# Fitting a minibinder to an ArsR-type helix-turn-helix protein

The surface this binder covers is mostly β-strand, with nonpolar side chains set among arginines and charged helix residues along one edge. It belongs to an HTH arsR-type domain-containing protein from *Arthrobacter alpinus*.

The target sequence, which may be a single domain of that protein: MCCVDRLYAKGRMMNYMPRIIRTEDPAWSDLVEAAVQALGNSVRAGVVRFLRSRPEGATKAEIRASLNILSTTLNGALDVLESTGVIKPRLRSEQGRRAIVFTLDTARCDELQQAWLDYVSGN

The 64-residue starting minibinder: MSEKEYNELILKMVLDKPKTGFYIDMIIKRGDKEMLRDFLDVFNQQYPDEAFSDKEIEKLLKKV

A model of the two together, with the target as the first chain:
Amino acid sequence: MCCVDRLYAKGRMMNYMPRIIRTEDPAWSDLVEAAVQALGNSVRAGVVRFLRSRPEGATKAEIRASLNILSTTLNGALDVLESTGVIKPRLRSEQGRRAIVFTLDTARCDELQQAWLDYVSGN
Amino acid sequence: MSEKEYNELILKMVLDKPKTGFYIDMIIKRGDKEMLRDFLDVFNQQYPDEAFSDKEIEKLLKKV
């Protein structure tokens, strides 16, 4: 338990978990793996869908309110989406007020979506 | 330091939550009261369940 707790406590260490899916399938590329990690969960898919409608991005609070989910559940989803490159945090500064905003990298998201479609299509 | 570099630094420190105590101590040692306030404000916005109170913020700012 303590190894998992340390990984969870650091946030970024989730990306060091061994690949779960077959290393013997050459079609299961790193892109296909990233696609499943980023989009293979309803919460992460919901975050992506929400951010597609907001090209300027959204704060964690705005995302949480839109999806009506627990803060800790959203933390995990944001960690995975960031680690796969699908979202990018930045600091928005307006009139002395600063907030972390998450924006969707649409090109990266499209790349992962296409990789998954290619895989399941046999291409 | 440019505004972009400053904002990037604040962003990285806030997102690296397990090191919050280290960053607070580092900013205090630098004597940068404005950066400490900016860091704490963004931290509180990002992590409302673990937010520093106004009293705690004032106490920390006095250490700068």

Every structure and binding outcome here is computed, not measured.

At the start, binder helix 1 lays N7, I10, L11, V14 and L15 across the target's P89, R90, L91 and I100, while Y6 and N7 meet target R98. From binder helix 3, D38 forms a salt bridge with R98, V42 rests on L91, R98 and I100, Q45 touches A99, and Q46 reaches K60 and I100. Each mutant is built on the current lead and compared with it.

## V14I + L15I

What does isoleucine do at two neighboring positions in helix 1? Predicted affinity decreases. Binder V14 and L15 both lean on target I100, and L15 also covers P89. In the shifted pose, I14 only grazes I100, and I15 only grazes E82 and P89. The new shapes seem to fit less snugly, despite added hydrogen bonds to target S93.

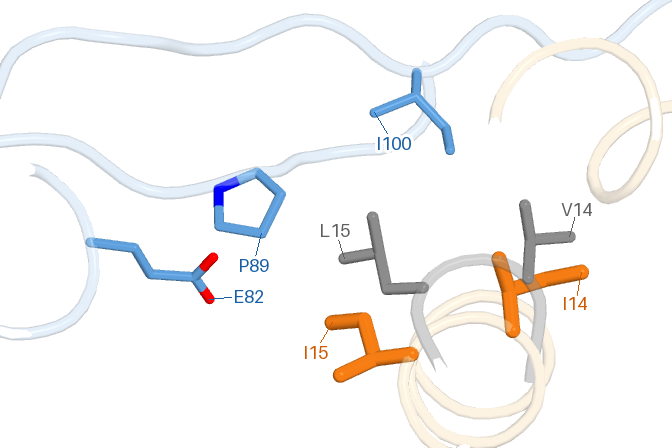
V14I and L15I near target E82, P89 and I100, with old side chains gray, new ones orange and target residues blue. In every panel, a dashed line is a polar contact in that particular model; only those that persist from model to model count as bonds in the text.

## F39Y

Does a hydroxyl on this helix 3 ring matter? It is predicted to be neutral. Neither ring holds a steady target contact, and although binder Q46 stops packing against target K60, the outcome hardly moves.

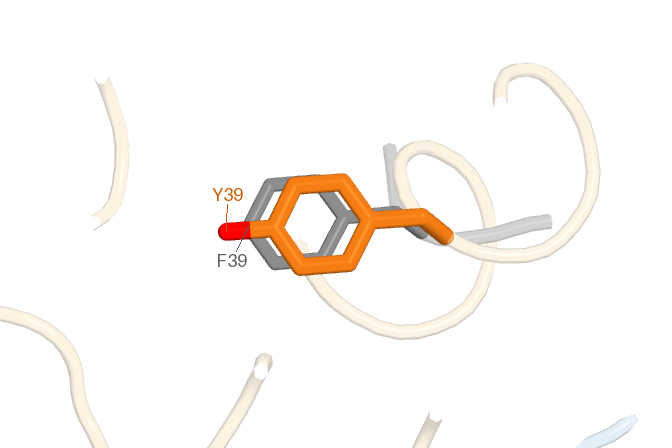
F39Y, with no target residue near enough to draw.

## Y6L + N7Y + L11Y

How does helix 1 respond to a redistribution of aromatic rings? The mutant is far less likely to bind, by the model. The original residues engage target R98, the P89–L91 stretch and I100. The mutant cannot be placed reliably, so crowding by the two tyrosines is only a guess.

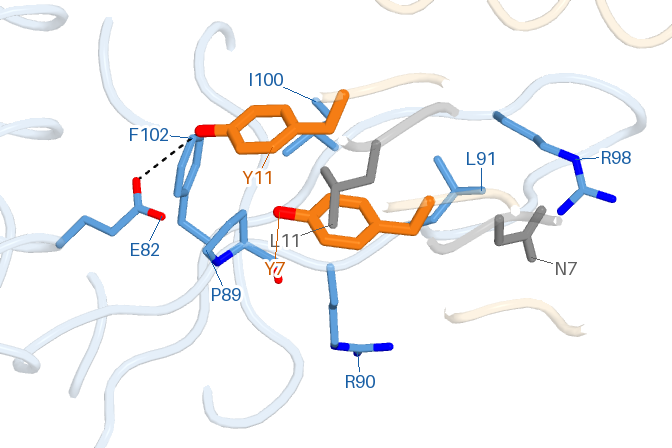
N7Y and L11Y with target E82, P89, R90, L91, R98, I100 and F102.

## Y6W + L15V

What about a larger ring at 6 and a shorter side chain at 15? The pair is predicted to weaken binding greatly. Binder W6 skims target R98, where tyrosine sat firmly, and V15 reaches neither P89 nor I100. The pose moves and binder V14 also leaves I100, suggesting that lost nonpolar coverage contributes.

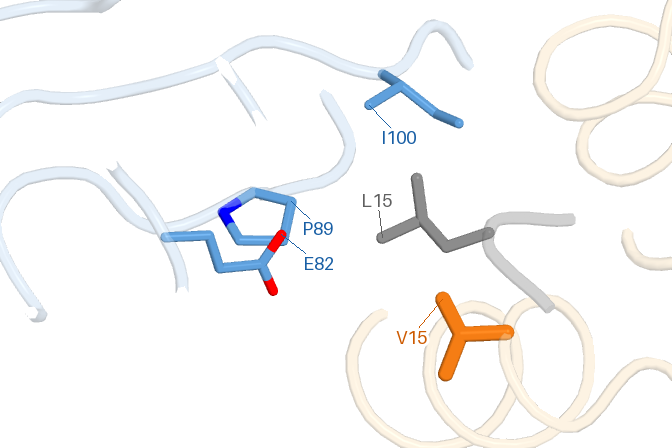
L15V beside target E82, P89 and I100.

## I10L + M26Q + E34Q

What comes of one interface swap and two glutamines elsewhere? They are computed to be favorable, and this mutant becomes the current lead. Binder L10 sits against target L91 as isoleucine did, while positions 26 and 34 have no steady contact before or after. A shift in pose gives binder N7 a hydrogen bond to target S93, which may help, but no single mutation can take the credit.

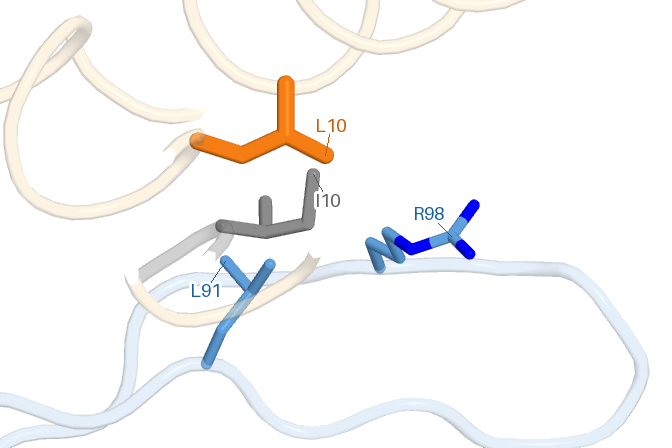
I10L next to target L91 and R98.

## L11I + L15K

How do a branched residue and a positive charge fare in helix 1? Predicted affinity falls sharply. Binder I11 keeps leucine's partners and adds target L91, while K15 trades P89 and I100 for a salt bridge with E82. The binder shifts and N7 loses its bond to target S93. The ion pair apparently cannot repay what is given up.

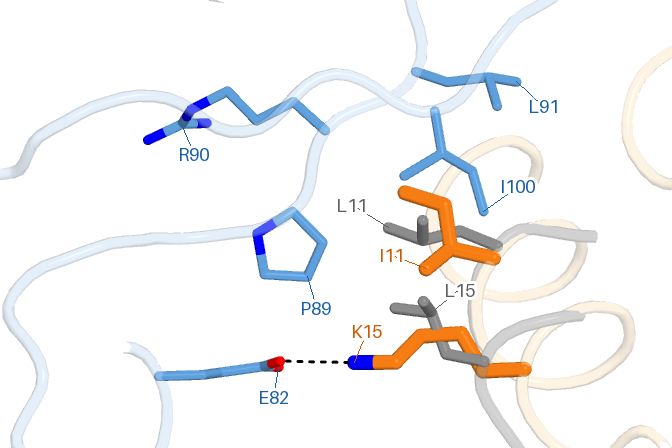
L11I and L15K with target E82, P89, R90, L91 and I100.

## Y47H

What happens with histidine in the loop after helix 3? It is predicted to be deleterious. Binder Y47 brushes target K60, H47 has no steady contact, and neighboring Q46 stops packing on K60. That same Q46 loss was harmless with F39Y, so the contacts explain little.

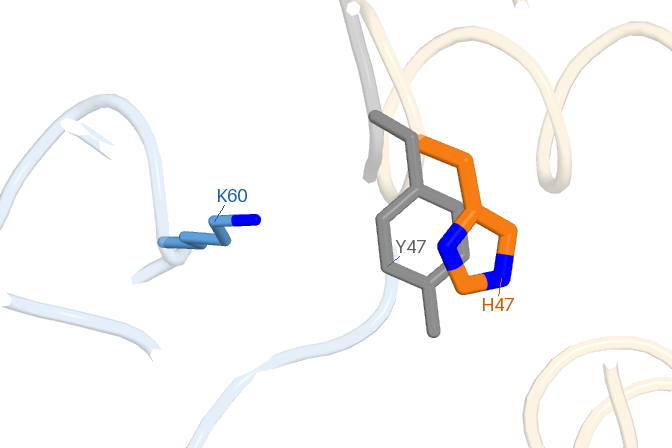
Y47H near target K60.

## K12R

Does exchanging one positive charge for another in helix 1 register? Predicted affinity increases, and K12R joins the current lead. Neither side chain steadily touches the target. The pose changes, loosening binder Y6 from target R98 and breaking the N7 bond to S93, so the contacts do not account for the gain.

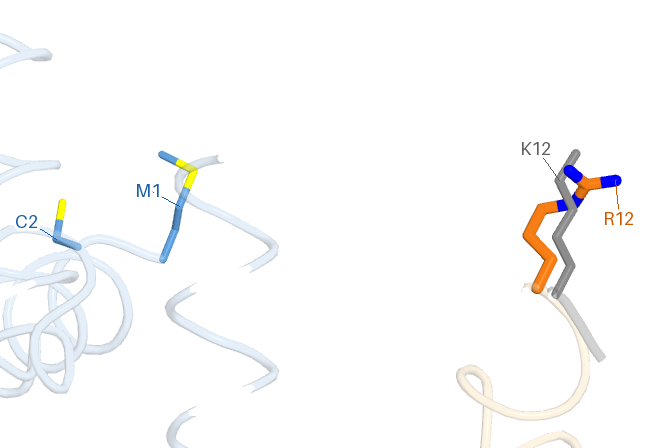
K12R with target M1 and C2.

## Y6E + D38E

What do two glutamates do near target R98? Together they are predicted to be neutral. The light touch of binder Y6 disappears, and E38 only brushes the arginine with which D38 formed a salt bridge. In the new pose, binder D41 pairs with target R97 and Q45 packs against it, possibly compensating.

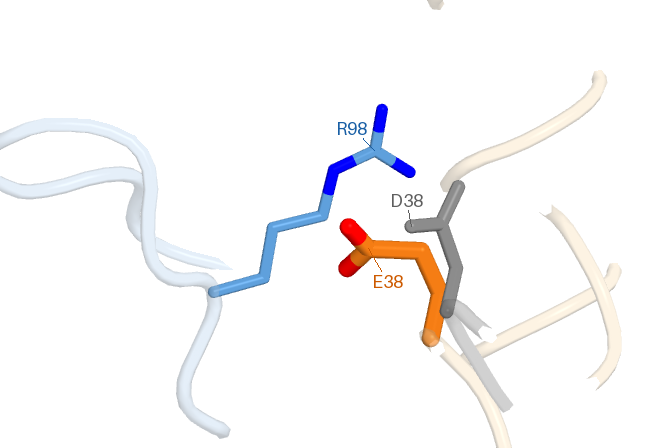
D38E beside target R98.

## Y6L + L11V

What if two helix 1 side chains shrink? Predicted affinity stays about level. Binder L6 has no steady partner, but Y6 was already marginal. V11 retains target P89, R90 and I100 and adds L91, while gains and losses elsewhere appear to balance.

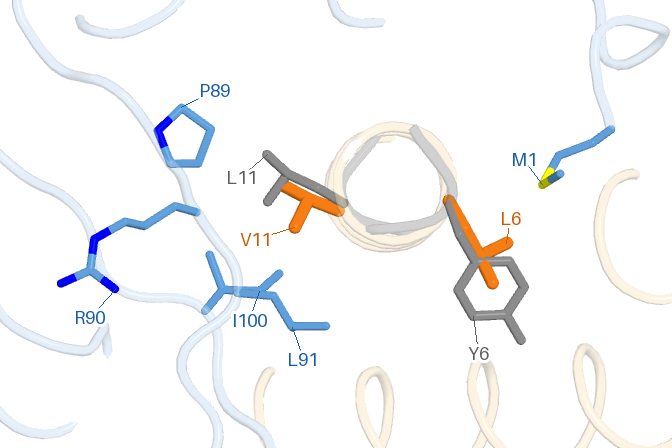
Y6L and L11V with target M1, P89, R90, L91 and I100, the old binder overlaid on the new pose.

## F39Y + Q46K

What happens when F39Y returns alongside a lysine in helix 3? The pair is predicted to strengthen binding, and both enter the current lead. Binder Q46 hydrogen-bonded to target K60 through backbone; K46 instead forms a salt bridge with E82 while staying against I100. Y39 still has no steady contact and was neutral alone in an earlier background, so lysine is the likelier cause.

The pose also moves. Binder L11, V14 and L15 leave target I100, E3 and N7 hydrogen-bond to S93, and Y6 settles back onto R98.

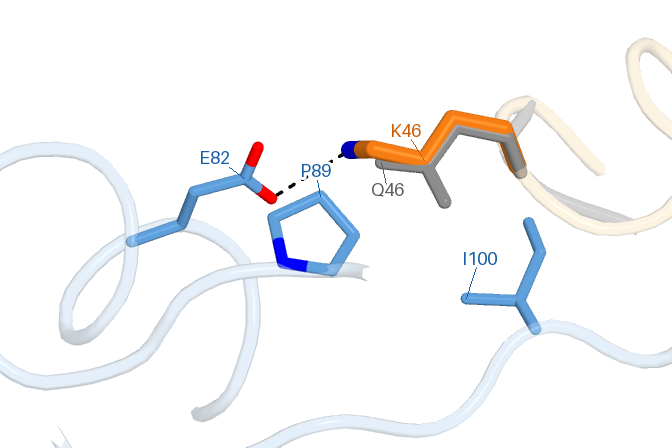
Q46K with target E82, P89 and I100, the old binder overlaid on the new pose.

## V42P + Q45E + A51L

How do proline and glutamate in helix 3 fare with leucine in the following loop? They are computed to be strongly unfavorable. In the current lead, binder Q45 hydrogen-bonds to the backbone of target R98 and I100; E45 merely rests on A99. Glutamate lacks the amide donor, and P42 may distort the helix even though it still contacts target L91 and I100. Position 51 stays clear of the target.

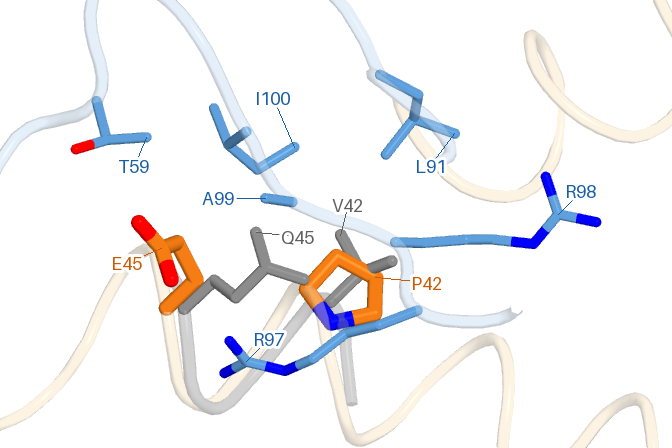
V42P and Q45E with target T59, L91, R97, R98, A99 and I100, the old binder overlaid on the new pose.

## E3T + Q45S

What do shorter polar residues offer in helices 1 and 3? The model finds this mutant much less likely to bind. Binder E3 hydrogen-bonds to target S93 and pairs with R98, whereas T3 just grazes S93. S45 loses glutamine's backbone bonds and only skims target K60 and I100. Both replacements look too short, and T3 also lacks the charge.

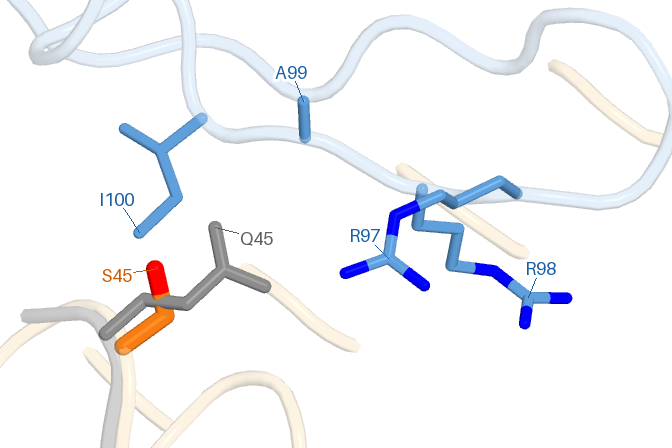
Q45S beside target R97, R98, A99 and I100.

## E58K

Does reversing a charge on helix 4 matter? Predicted affinity is essentially unchanged. Neither residue has a steady target contact, which probably explains the tolerance.

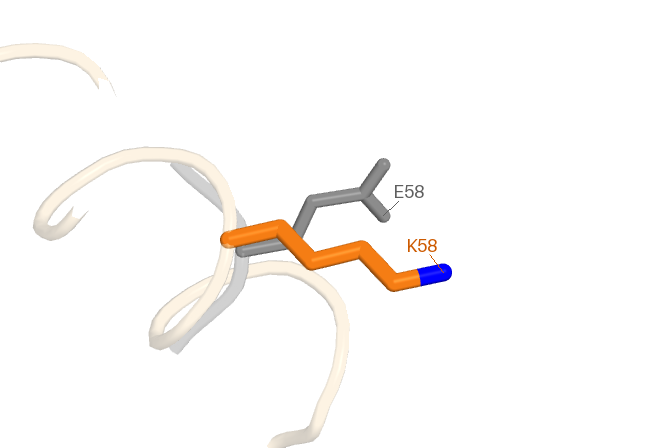
E58K, with no target residue within drawing range.

## L10F + Q45V + F52Y

What follows from two aromatic swaps and valine at 45? The combination is predicted to be highly deleterious. Binder F10 still meets target L91, and loop position 52 remains unengaged. As the pose shifts, V45 contacts target K60 and I100, but the bonds to the R98 and I100 backbone vanish. That loss is common to all the Q45 mutants, making it a plausible cause, though none isolates it.

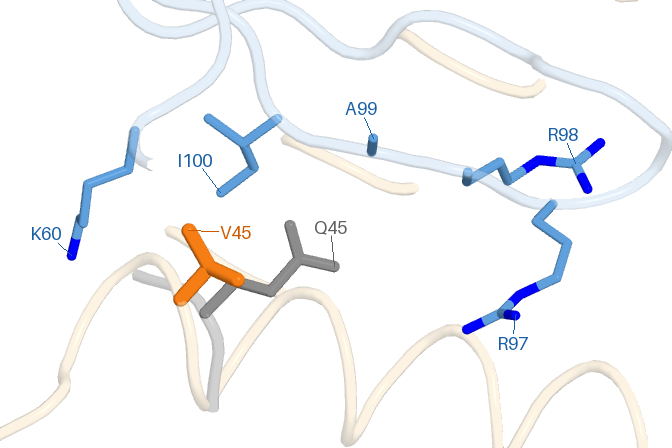
Q45V with target K60, R97, R98, A99 and I100.

## D41L + L60F

What does added nonpolar bulk do in helices 3 and 4? It is predicted to be neutral. Binder L41 gives up the salt bridge to target R97, while F60 finds a new contact with target C3. The effects may cancel, or both may be small.

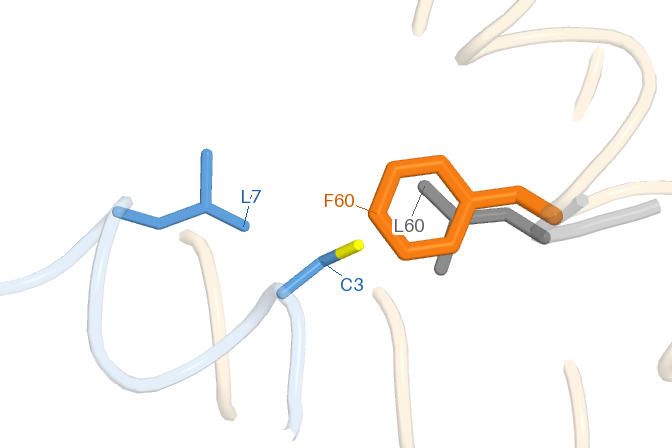
L60F near target C3 and L7.

## G21L + E56D

Do changes in helices 2 and 4 reach the interface? The mutant is about as likely to bind as the current lead, by the model. Neither position steadily contacts the target, before or after.

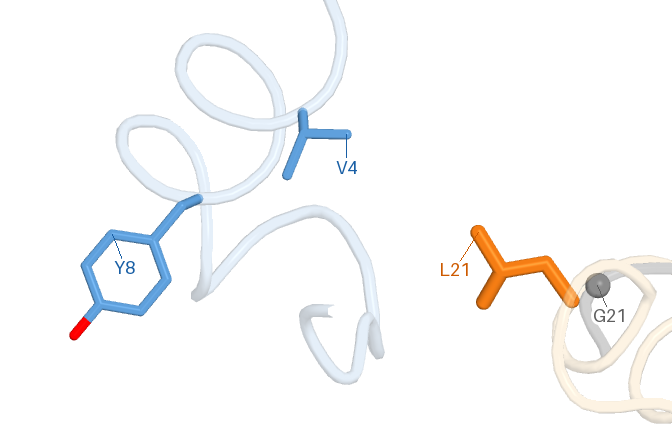
G21L with target V4 and Y8.

## L11F + P18I + K63M

How does a ring at 11 fare with a loop swap and a helix 4 swap? Predicted affinity decreases. Binder F11 adds target I100 to leucine's P89, R90 and L91, but binder L15 comes off P89, perhaps displaced by the ring. I18 grazes target R12 and M63 has no steady contact; removing proline might also loosen the loop.

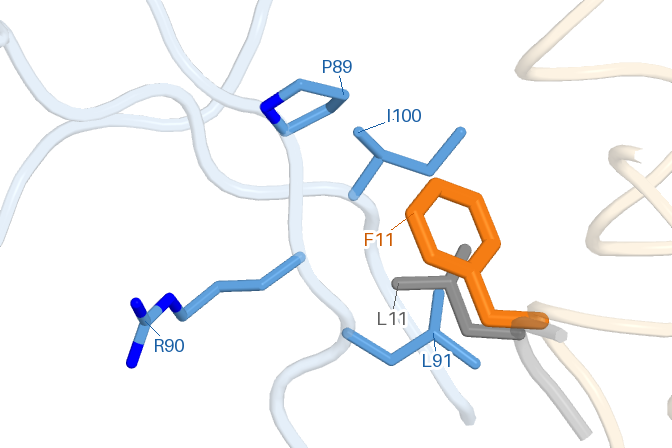
L11F against target P89, R90, L91 and I100.

## The final design

The best design overall carries I10L + K12R + M26Q + E34Q + F39Y + Q46K. Its predicted binding is far stronger than the starting design's, and its interface is modelled with confidence.

Its sequence: MSEKEYNELLLRMVLDKPKTGFYIDQIIKRGDKQMLRDYLDVFNQKYPDEAFSDKEIEKLLKKV

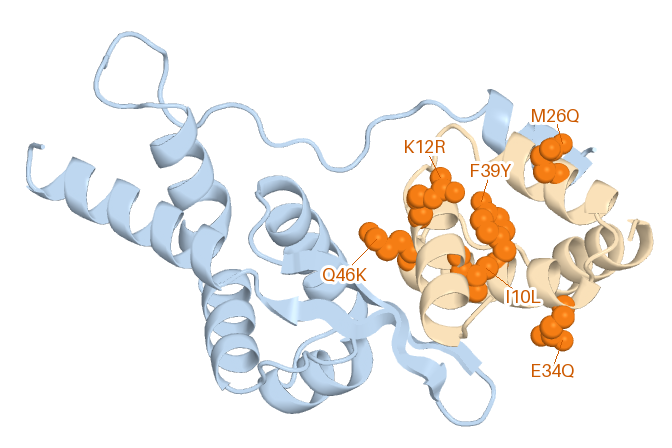
The whole final complex, with the target pale blue, the binder pale orange and side chains that differ from the start as orange spheres.

## What this target wants

The predictions favor a nonpolar center with polar anchors around it. Binder L10, L11, L15 and V42 cover target P89, L91 and I100. Medium-sized aliphatic residues suit this patch: leucine is preferred at 15, and valine is tolerated at 11.

In helix 3, the model favors glutamine at 45, whose amide can bond to the target strand's backbone, and lysine at 46, which reaches target E82. In helix 1, acidic E3 and the amide of N7 engage target S93 and R98. Binder Y6, D38 and D41 also meet the target's arginines but appear more replaceable. R12 and Y47 are worth keeping in the binder, although contacts do not clearly show why.

The predictions argue against replacing Q45 or L15, shortening E3, placing rings at 7 or 11, and putting proline at 42. These warnings all come from combined mutations, so the blame on any one residue remains an inference.